How do you hold on to a helical surface where oily side chains sit among charged ones? A binder has to cover the hydrocarbon without stranding the charges away from water. That was the problem posed by this site on holo-ACP synthase from Faecalibaculum rodentium.

Here is the target: MIEGTGCDLVRISRIDRYLDQLETRILSQADRRLAAGFSRKRRLEFAAGRFALKESLVKAFHGTRTAGSFLIETGESGQPVVVGERLRISCSVSHDGEYAMAWVVVES

And here is the starting binder, a nanobody: QVQLVESGGGLVQVGGSLRLSCVVSGSDIRTAWMGWYRQAPGKRREMVADITSFGLTDYAGSVKGRFTISRDNAKKTSYLQMNNVKPEDTGVYYCRLENSGTYWGQGTQVTVSS

Modelled complex:
């Protein structure tokens, strides 16, 4: 049963001036270590994707959860994985240099 | 329909403090970005402060350290705390909401007098 869906589109240039705040606030410790090895451009795309994914999760849970309550890690193939949730969560992130987009489906 | 109503404007002495409020109706603000802009006579509307849905903030250089933007999603409200105001802070202050669209309030006048 689909309990909710969410998507979010983020203009990457709007995120740039928030990059340090985003990395501190929204990345897991492991993802911060991973991102430390990236160029600034890659860091920005990575953080924007995580921002969009957390926004999408808030929408998919109908605002009953805060963005900070979700833990997102990076899987072995580089894919985002939402961890520690009772419900089944499928998600994807994409970007094209100007925008980052995320999509989530929440299933019981 | 989405409506933004600013309040809290008025006359304030140089060095004083003022708190502006913007109450949103007709929209959920949890994923929205909010901001405060101002316009002095004969000048363009300029950004004063921005706050993302996550609570990340940015400020115009002229107000950094003196003004603080905040939000209360439960009350659908954005606040601008203006401390140590200066004559150049005089103008009409507009609330902005950005989600699926961009919405503006009608503005509230702030006048800084010596």
């Amino acid at each position: 049963m689909i309990e909710g869906t969410g998507c979010d589109l983020v203009r990457i240039s709007r995120i740039d001036r928030y990059l340090d705040q985003l990395e501190t606030r929204i990345l897991s410790q492991a993802d911060r270590r991973l991102a430390a090895g990236f160029s600034r451009k890659r860091r920005l795309e990575f953080a924007a994707g995580r921002f969009a994914l957390k926004e999408s999760l808030v929408k998919a849970f109908h605002g009953t959860r805060t963005a900070g309550s979700f833990l997102i890690e990076t899987g072995e193939s580089g894919q985002p994985v939402v961890v520690g949730e009772r419900l089944r969560i499928s998600c994807s992130v994409s970007h094209d240099g100007e925008y980052a987009m995320a999509w989530v489906v929440v299933e019981s | 329909q989405v409506q933004l109503v600013e309040s809290g404007g008025g006359l304030v002495q140089v060095g004083g403090s003022l708190r502006l409020s913007c109450v949103v109706s007709g929209s959920d603000i949890r994923t929205a970005w909010m901001g405060w802009y101002r316009q002095a006579p004969g000048k363009r509307r300029e950004m004063v402060a921005d706050i993302t849905s996550f609570g990340l903030t940015d400020y115009a250089g002229s107000v950094k350290g003196r003004f603080t933007i905040s939000r209360d999603n439960a009350k659908k409200t954005s606040y601008l705390q203006m401390n140590n105001v200066k004559p150049e802070d005089t103008g009409v202050y507009y609330c902005r909401l950005e989600n699926s669209g961009t919405y503006w309030g009608q503005g509230t006048q702030v006048t800084v007098s010596s």

All the structures and binding outcomes I will describe were computed, not measured. Numbering runs sequentially along each chain rather than by an antibody scheme. Substitutions always belong to the binder, and I will mark the target's residues as such. Each candidate was built on the best design up to that point, the reference.

## Candidate 1: T31N, S53G, L56R

For T31N, S53G and L56R together, the predicted call was weaker binding than the reference. Binder T31 had rested on target V58 and K59, S53 had hydrogen-bonded to target E55, and L56 had nestled among target Y18, Q21, L22 and R25. The candidate could not be placed reliably, and no single substitution could be blamed.

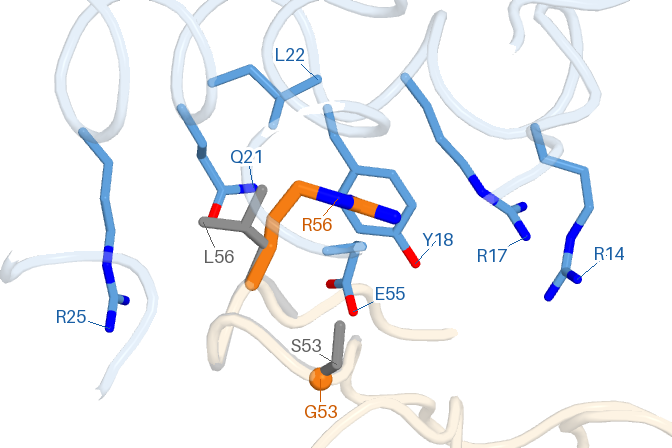
L56R and S53G are overlaid on the earlier pose near target Y18, L22, R25 and E55, with old side chains gray, new ones orange and target residues blue. Dashes in these pictures mark polar contacts in a single prediction; the text goes by what most predictions agree on, which may be fewer bonds.

## Candidate 2: E98V

The complex bearing E98V was predicted to be looser than the reference. Binder E98, in CDR3, had formed a salt bridge with target R14, which valine cannot do. No dependable pose emerged, but the missing charge pair was a plausible cause.

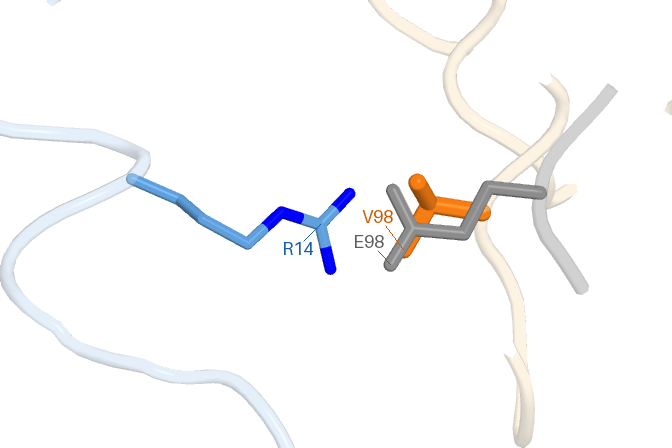
E98V is shown with target R14.

## Candidate 3: R30I

Looking at R30I, the computed verdict was neutral. In CDR1, the arginine had hydrogen-bonded to the backbone of target H62 and G63, while isoleucine simply lay against G63. Those bonds apparently added little, perhaps because water could replace them. The starting design remained the reference.

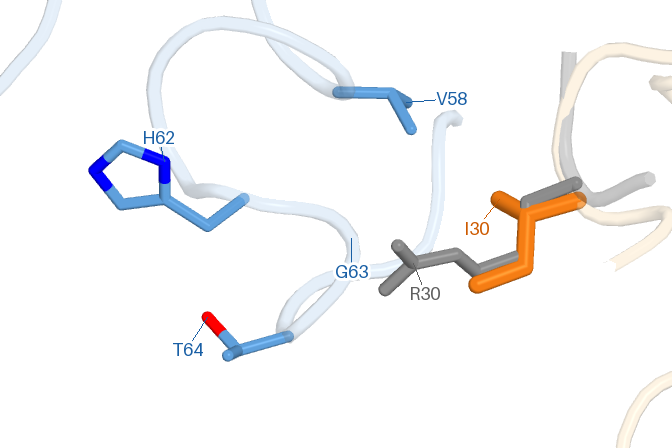
R30I appears beside target V58, H62, G63 and T64.

## Candidate 4: S53W, F54R, D58M

The form with S53W, F54R and D58M was predicted to perform worse than the reference. These CDR2 substitutions removed the hydroxyl at target E55, put a charge where a ring had met target I26 and F51, and took away the acid paired with target R17. Any of them might have hurt, and there was no trustworthy pose to inspect.

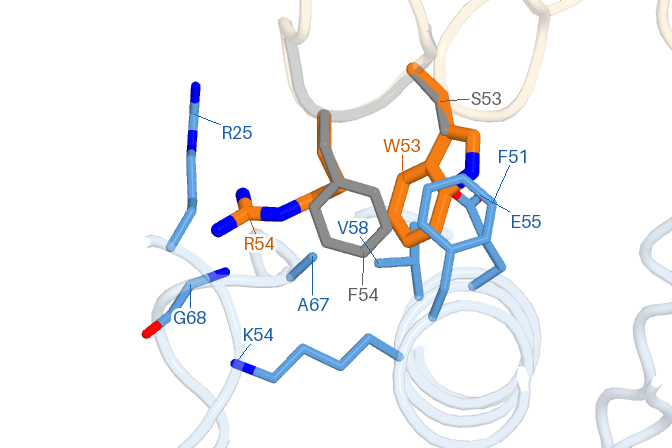
F54R and S53W are laid onto the earlier pose near target R25, F51, K54 and E55.

## Candidate 5: R30I, F54L, D58W

Now for R30I, F54L and D58W: predicted binding improved greatly. Binder I30 lay against target V58, and L54 kept phenylalanine's contacts with target F51, K54 and E55. Binder W58 gave up aspartate's salt bridge but still leaned on target R17 and Y18, and a broad aromatic ring generally suits both arginine and tyrosine.

Elsewhere, binder D50 traded its salt bridge with target R17 for a hydrogen bond to target Y18. Binder T52 and L56 reached target F51, T31 lost target V58, and R96 no longer sat near the like charge of target R14. This comparison could not divide the credit, and all three substitutions went into the new reference.

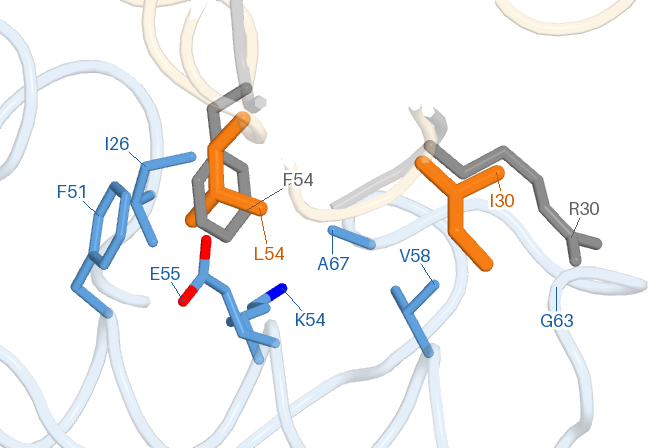
F54L and R30I are shown among target I26, F51, K54, V58 and G63.

## Candidate 6: D50R

After D50R, modelled binding moved sharply downward from the reference. The aspartate's hydrogen bond to target Y18 disappeared, and the new arginine sat close to target R17. Repulsion between positive charges was the natural inference.

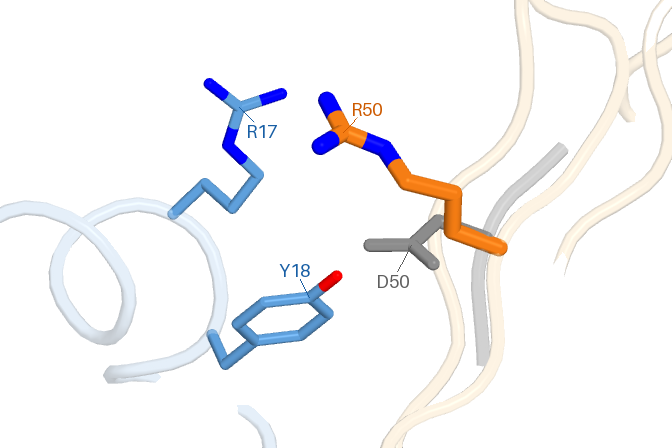
D50R is drawn with target R17 and Y18.

## Candidate 7: T31V

For T31V, the predicted call was improved binding. Threonine had touched only target K59, whereas valine also reached target V58. Binder I30 gained contact with target G63, and W33 gained a hydrogen bond to target E55. Swapping a hydroxyl for a methyl keeps the shape, and it probably suited the hydrocarbon of the target's valine and lysine. This became the reference.

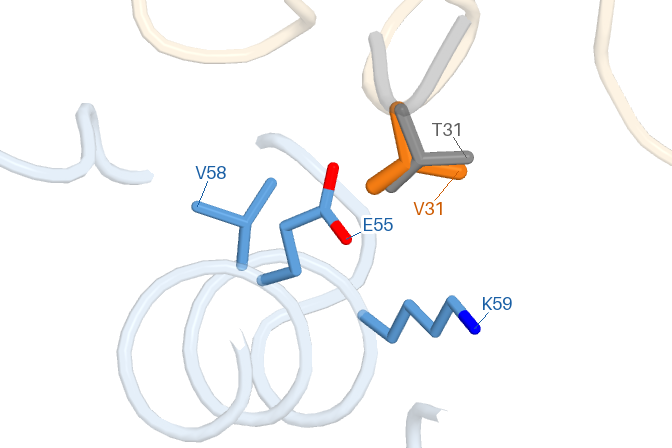
T31V appears with target E55, V58 and K59.

## Candidate 8: D50V, S53D, L54F

The complex bearing D50V, S53D and L54F was expected to be far looser than the reference. No convincing pose was found, so I can only reason from the old contacts. Valine could not keep the hydrogen bond to target Y18, aspartate would face the like charge of target E55, and phenylalanine would add bulk beside target F51.

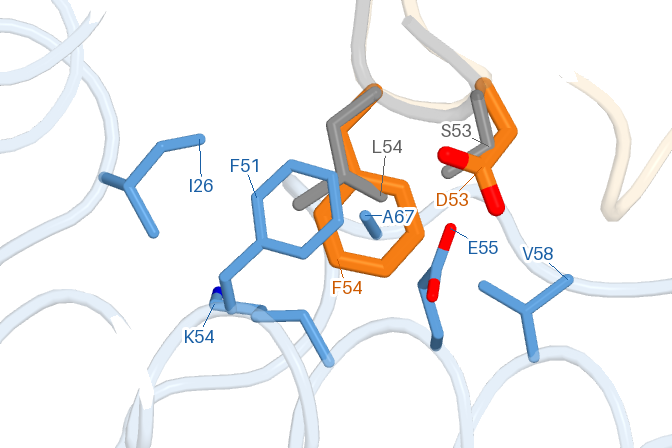
L54F and S53D are superimposed on the earlier pose near target I26, F51, K54 and E55.

## Candidate 9: D50N, G55P, L56Y

Looking at D50N, G55P and L56Y, the computed verdict was strongly unfavorable. The binder sat differently, with N50 bonding to the backbone of target G63 instead of to target Y18. Binder Y56 met target K59, away from leucine's old neighbors. The backbone of binder G55 had bonded to target R25, but proline found no lasting partner. Together, the substitutions seemed incompatible with the earlier fit of CDR2.

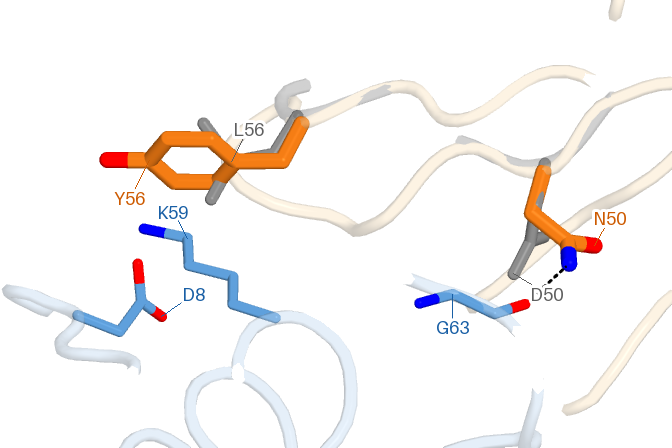
L56Y and D50N are shown near target D8, K59 and G63, with the old binder laid onto the new pose.

## Candidate 10: W33N

The W33N form was predicted to perform worse than the reference. This CDR1 tryptophan had spanned target R14, Y18 and F51 while hydrogen-bonding to target E55. Asparagine merely grazed target R14 and E55, and binder E98 lost its salt bridge too. A small amide presumably could not fill the space left by the ring.

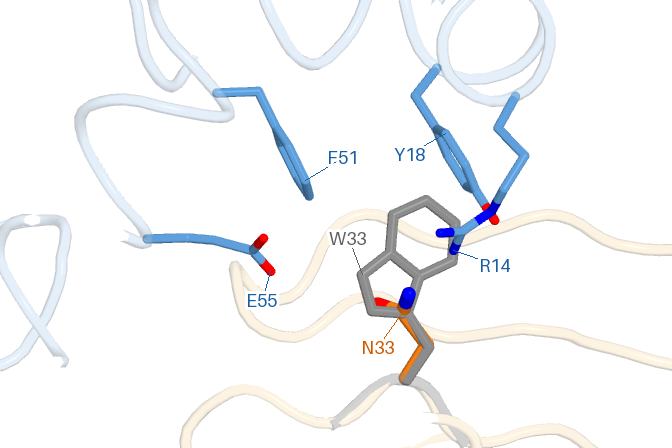
W33N is drawn among target R14, Y18, F51 and E55.

## Candidate 11: L54F

Consider L54F on its own: predicted binding worsened greatly. Phenylalanine touched the same target residues as leucine had in the reference, I26, F51, K54, E55 and A67, so those contacts did not explain the drop. Binder I30, however, lost target G63, and L56 lost target F51, hinting that the larger ring disturbed the fit elsewhere. This reversal suggested that F54L had contributed to the gain in candidate 5.

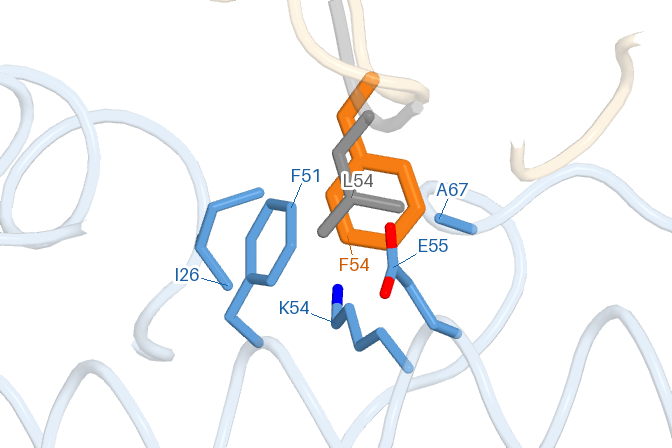
L54F appears with target I26, F51, K54, E55 and A67.

## Candidate 12: D50S

With D50S, modelled binding fell steeply from the reference. The aspartate had bonded to target Y18, and the serine version could not be positioned with any certainty. Serine brings no positive charge, so repulsion could not be the whole story at this position. The acid's charge or reach probably mattered in itself.

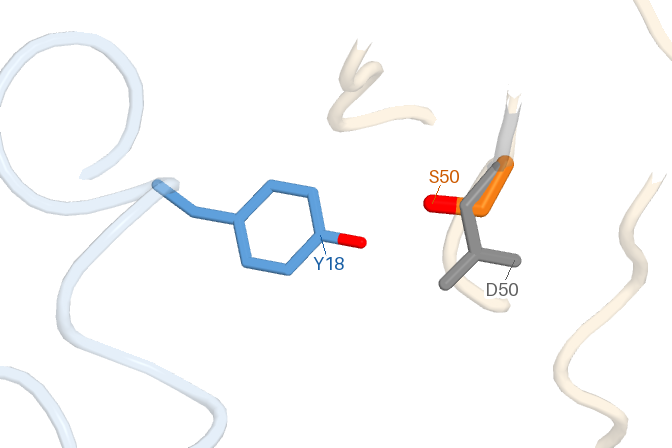
D50S is overlaid on the earlier pose beside target Y18.

## Candidate 13: S53A, L54F, T57P

For S53A, L54F and T57P, the predicted call was much weaker binding. In an altered pose, binder A53 touched target F51 and bonded to target E55 through its backbone, while F54 lay against target V10, R14 and F51. The backbone of binder T57 had bonded to target Q21, but proline held no stable contact. I cannot separate these effects, although L54F had already been costly alone.

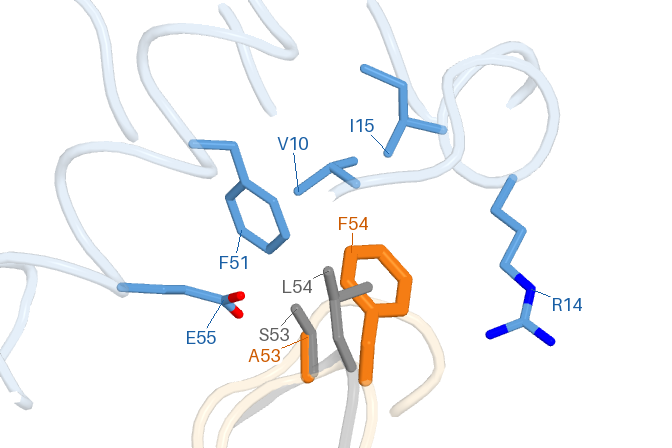
L54F and S53A are drawn near target V10, R14, F51 and E55, with the old binder superimposed on the new pose.

## Candidate 14: D50E

The complex bearing D50E was predicted to be tighter than the reference. Glutamate kept the hydrogen bond to target Y18 and added salt bridges with target R14 and R17. The charge was unchanged, so the extra methylene apparently brought the carboxylate within reach of the arginines. This candidate became the reference.

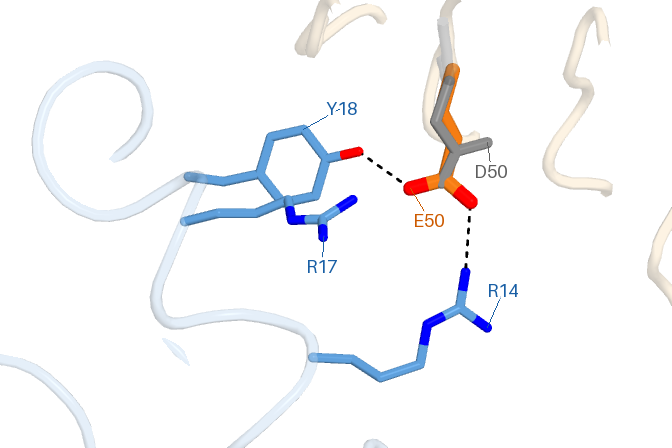
D50E is shown with target R14, R17 and Y18.

## Candidate 15: I30D

Looking at I30D, the computed verdict was neutral. Isoleucine had touched target V58 and G63, and aspartate kept only the latter. Positive, nonpolar and negative side chains had now all been tolerated here, suggesting that little depended on this position. The reference kept I30.

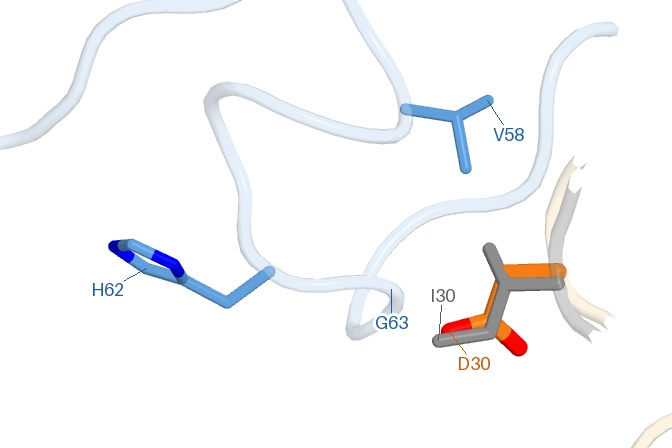
I30D appears beside target V58, H62 and G63.

## Candidate 16: S53R

The S53R form was predicted to perform far worse than the reference. Arginine replaced serine's hydrogen bond to target E55 with salt bridges to target D8 and E55, and binder L54 gained contact with target E55. But the arginine also approached positively charged target K59, and binder V31 lost target V58. Repulsion and crowding probably outweighed the new charge pairs.

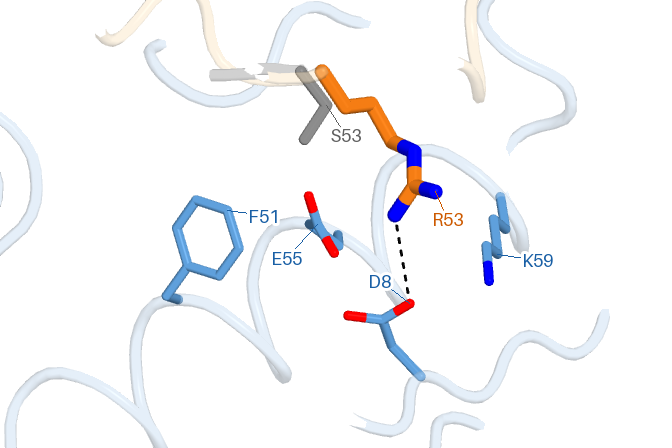
S53R is drawn among target D8, F51, E55 and K59.

## What the predictions favored

The best design was candidate 14, carrying R30I, T31V, D50E, F54L and D58W. It was predicted to bind far better than the start, with a confidently modelled interface.

Here is its sequence: QVQLVESGGGLVQVGGSLRLSCVVSGSDIIVAWMGWYRQAPGKRREMVAEITSLGLTWYAGSVKGRFTISRDNAKKTSYLQMNNVKPEDTGVYYCRLENSGTYWGQGTQVTVSS

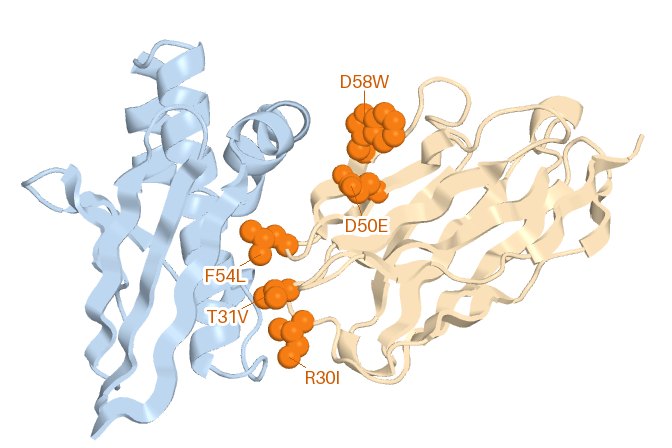
The whole final complex shows the target in pale blue and the binder in pale orange, with side chains that differ from the start as orange spheres.

So what did this target want? The predictions favored an interface carried mainly by CDR2 and CDR1. That meant tryptophan at binder position 33 and leucines at 54 and 56 around the target's Y18, I26 and F51, with a small nonpolar valine at binder 31. They also favored acids facing target R14 and R17, with glutamate at binder 50 and 98, and a compact serine at binder 53 beside target E55. Binder L56 and W58 looked well suited, though neither was tested alone, and position 30 was permissive.

The predictions argued against removing either acid, shrinking binder W33, or putting phenylalanine at 54 or arginine at 53. Prolines in CDR2 appeared only alongside other substitutions, in candidates predicted to bind much less well. Above all, they favored new salt bridges where the side chain kept the surrounding fit and stayed clear of like charges.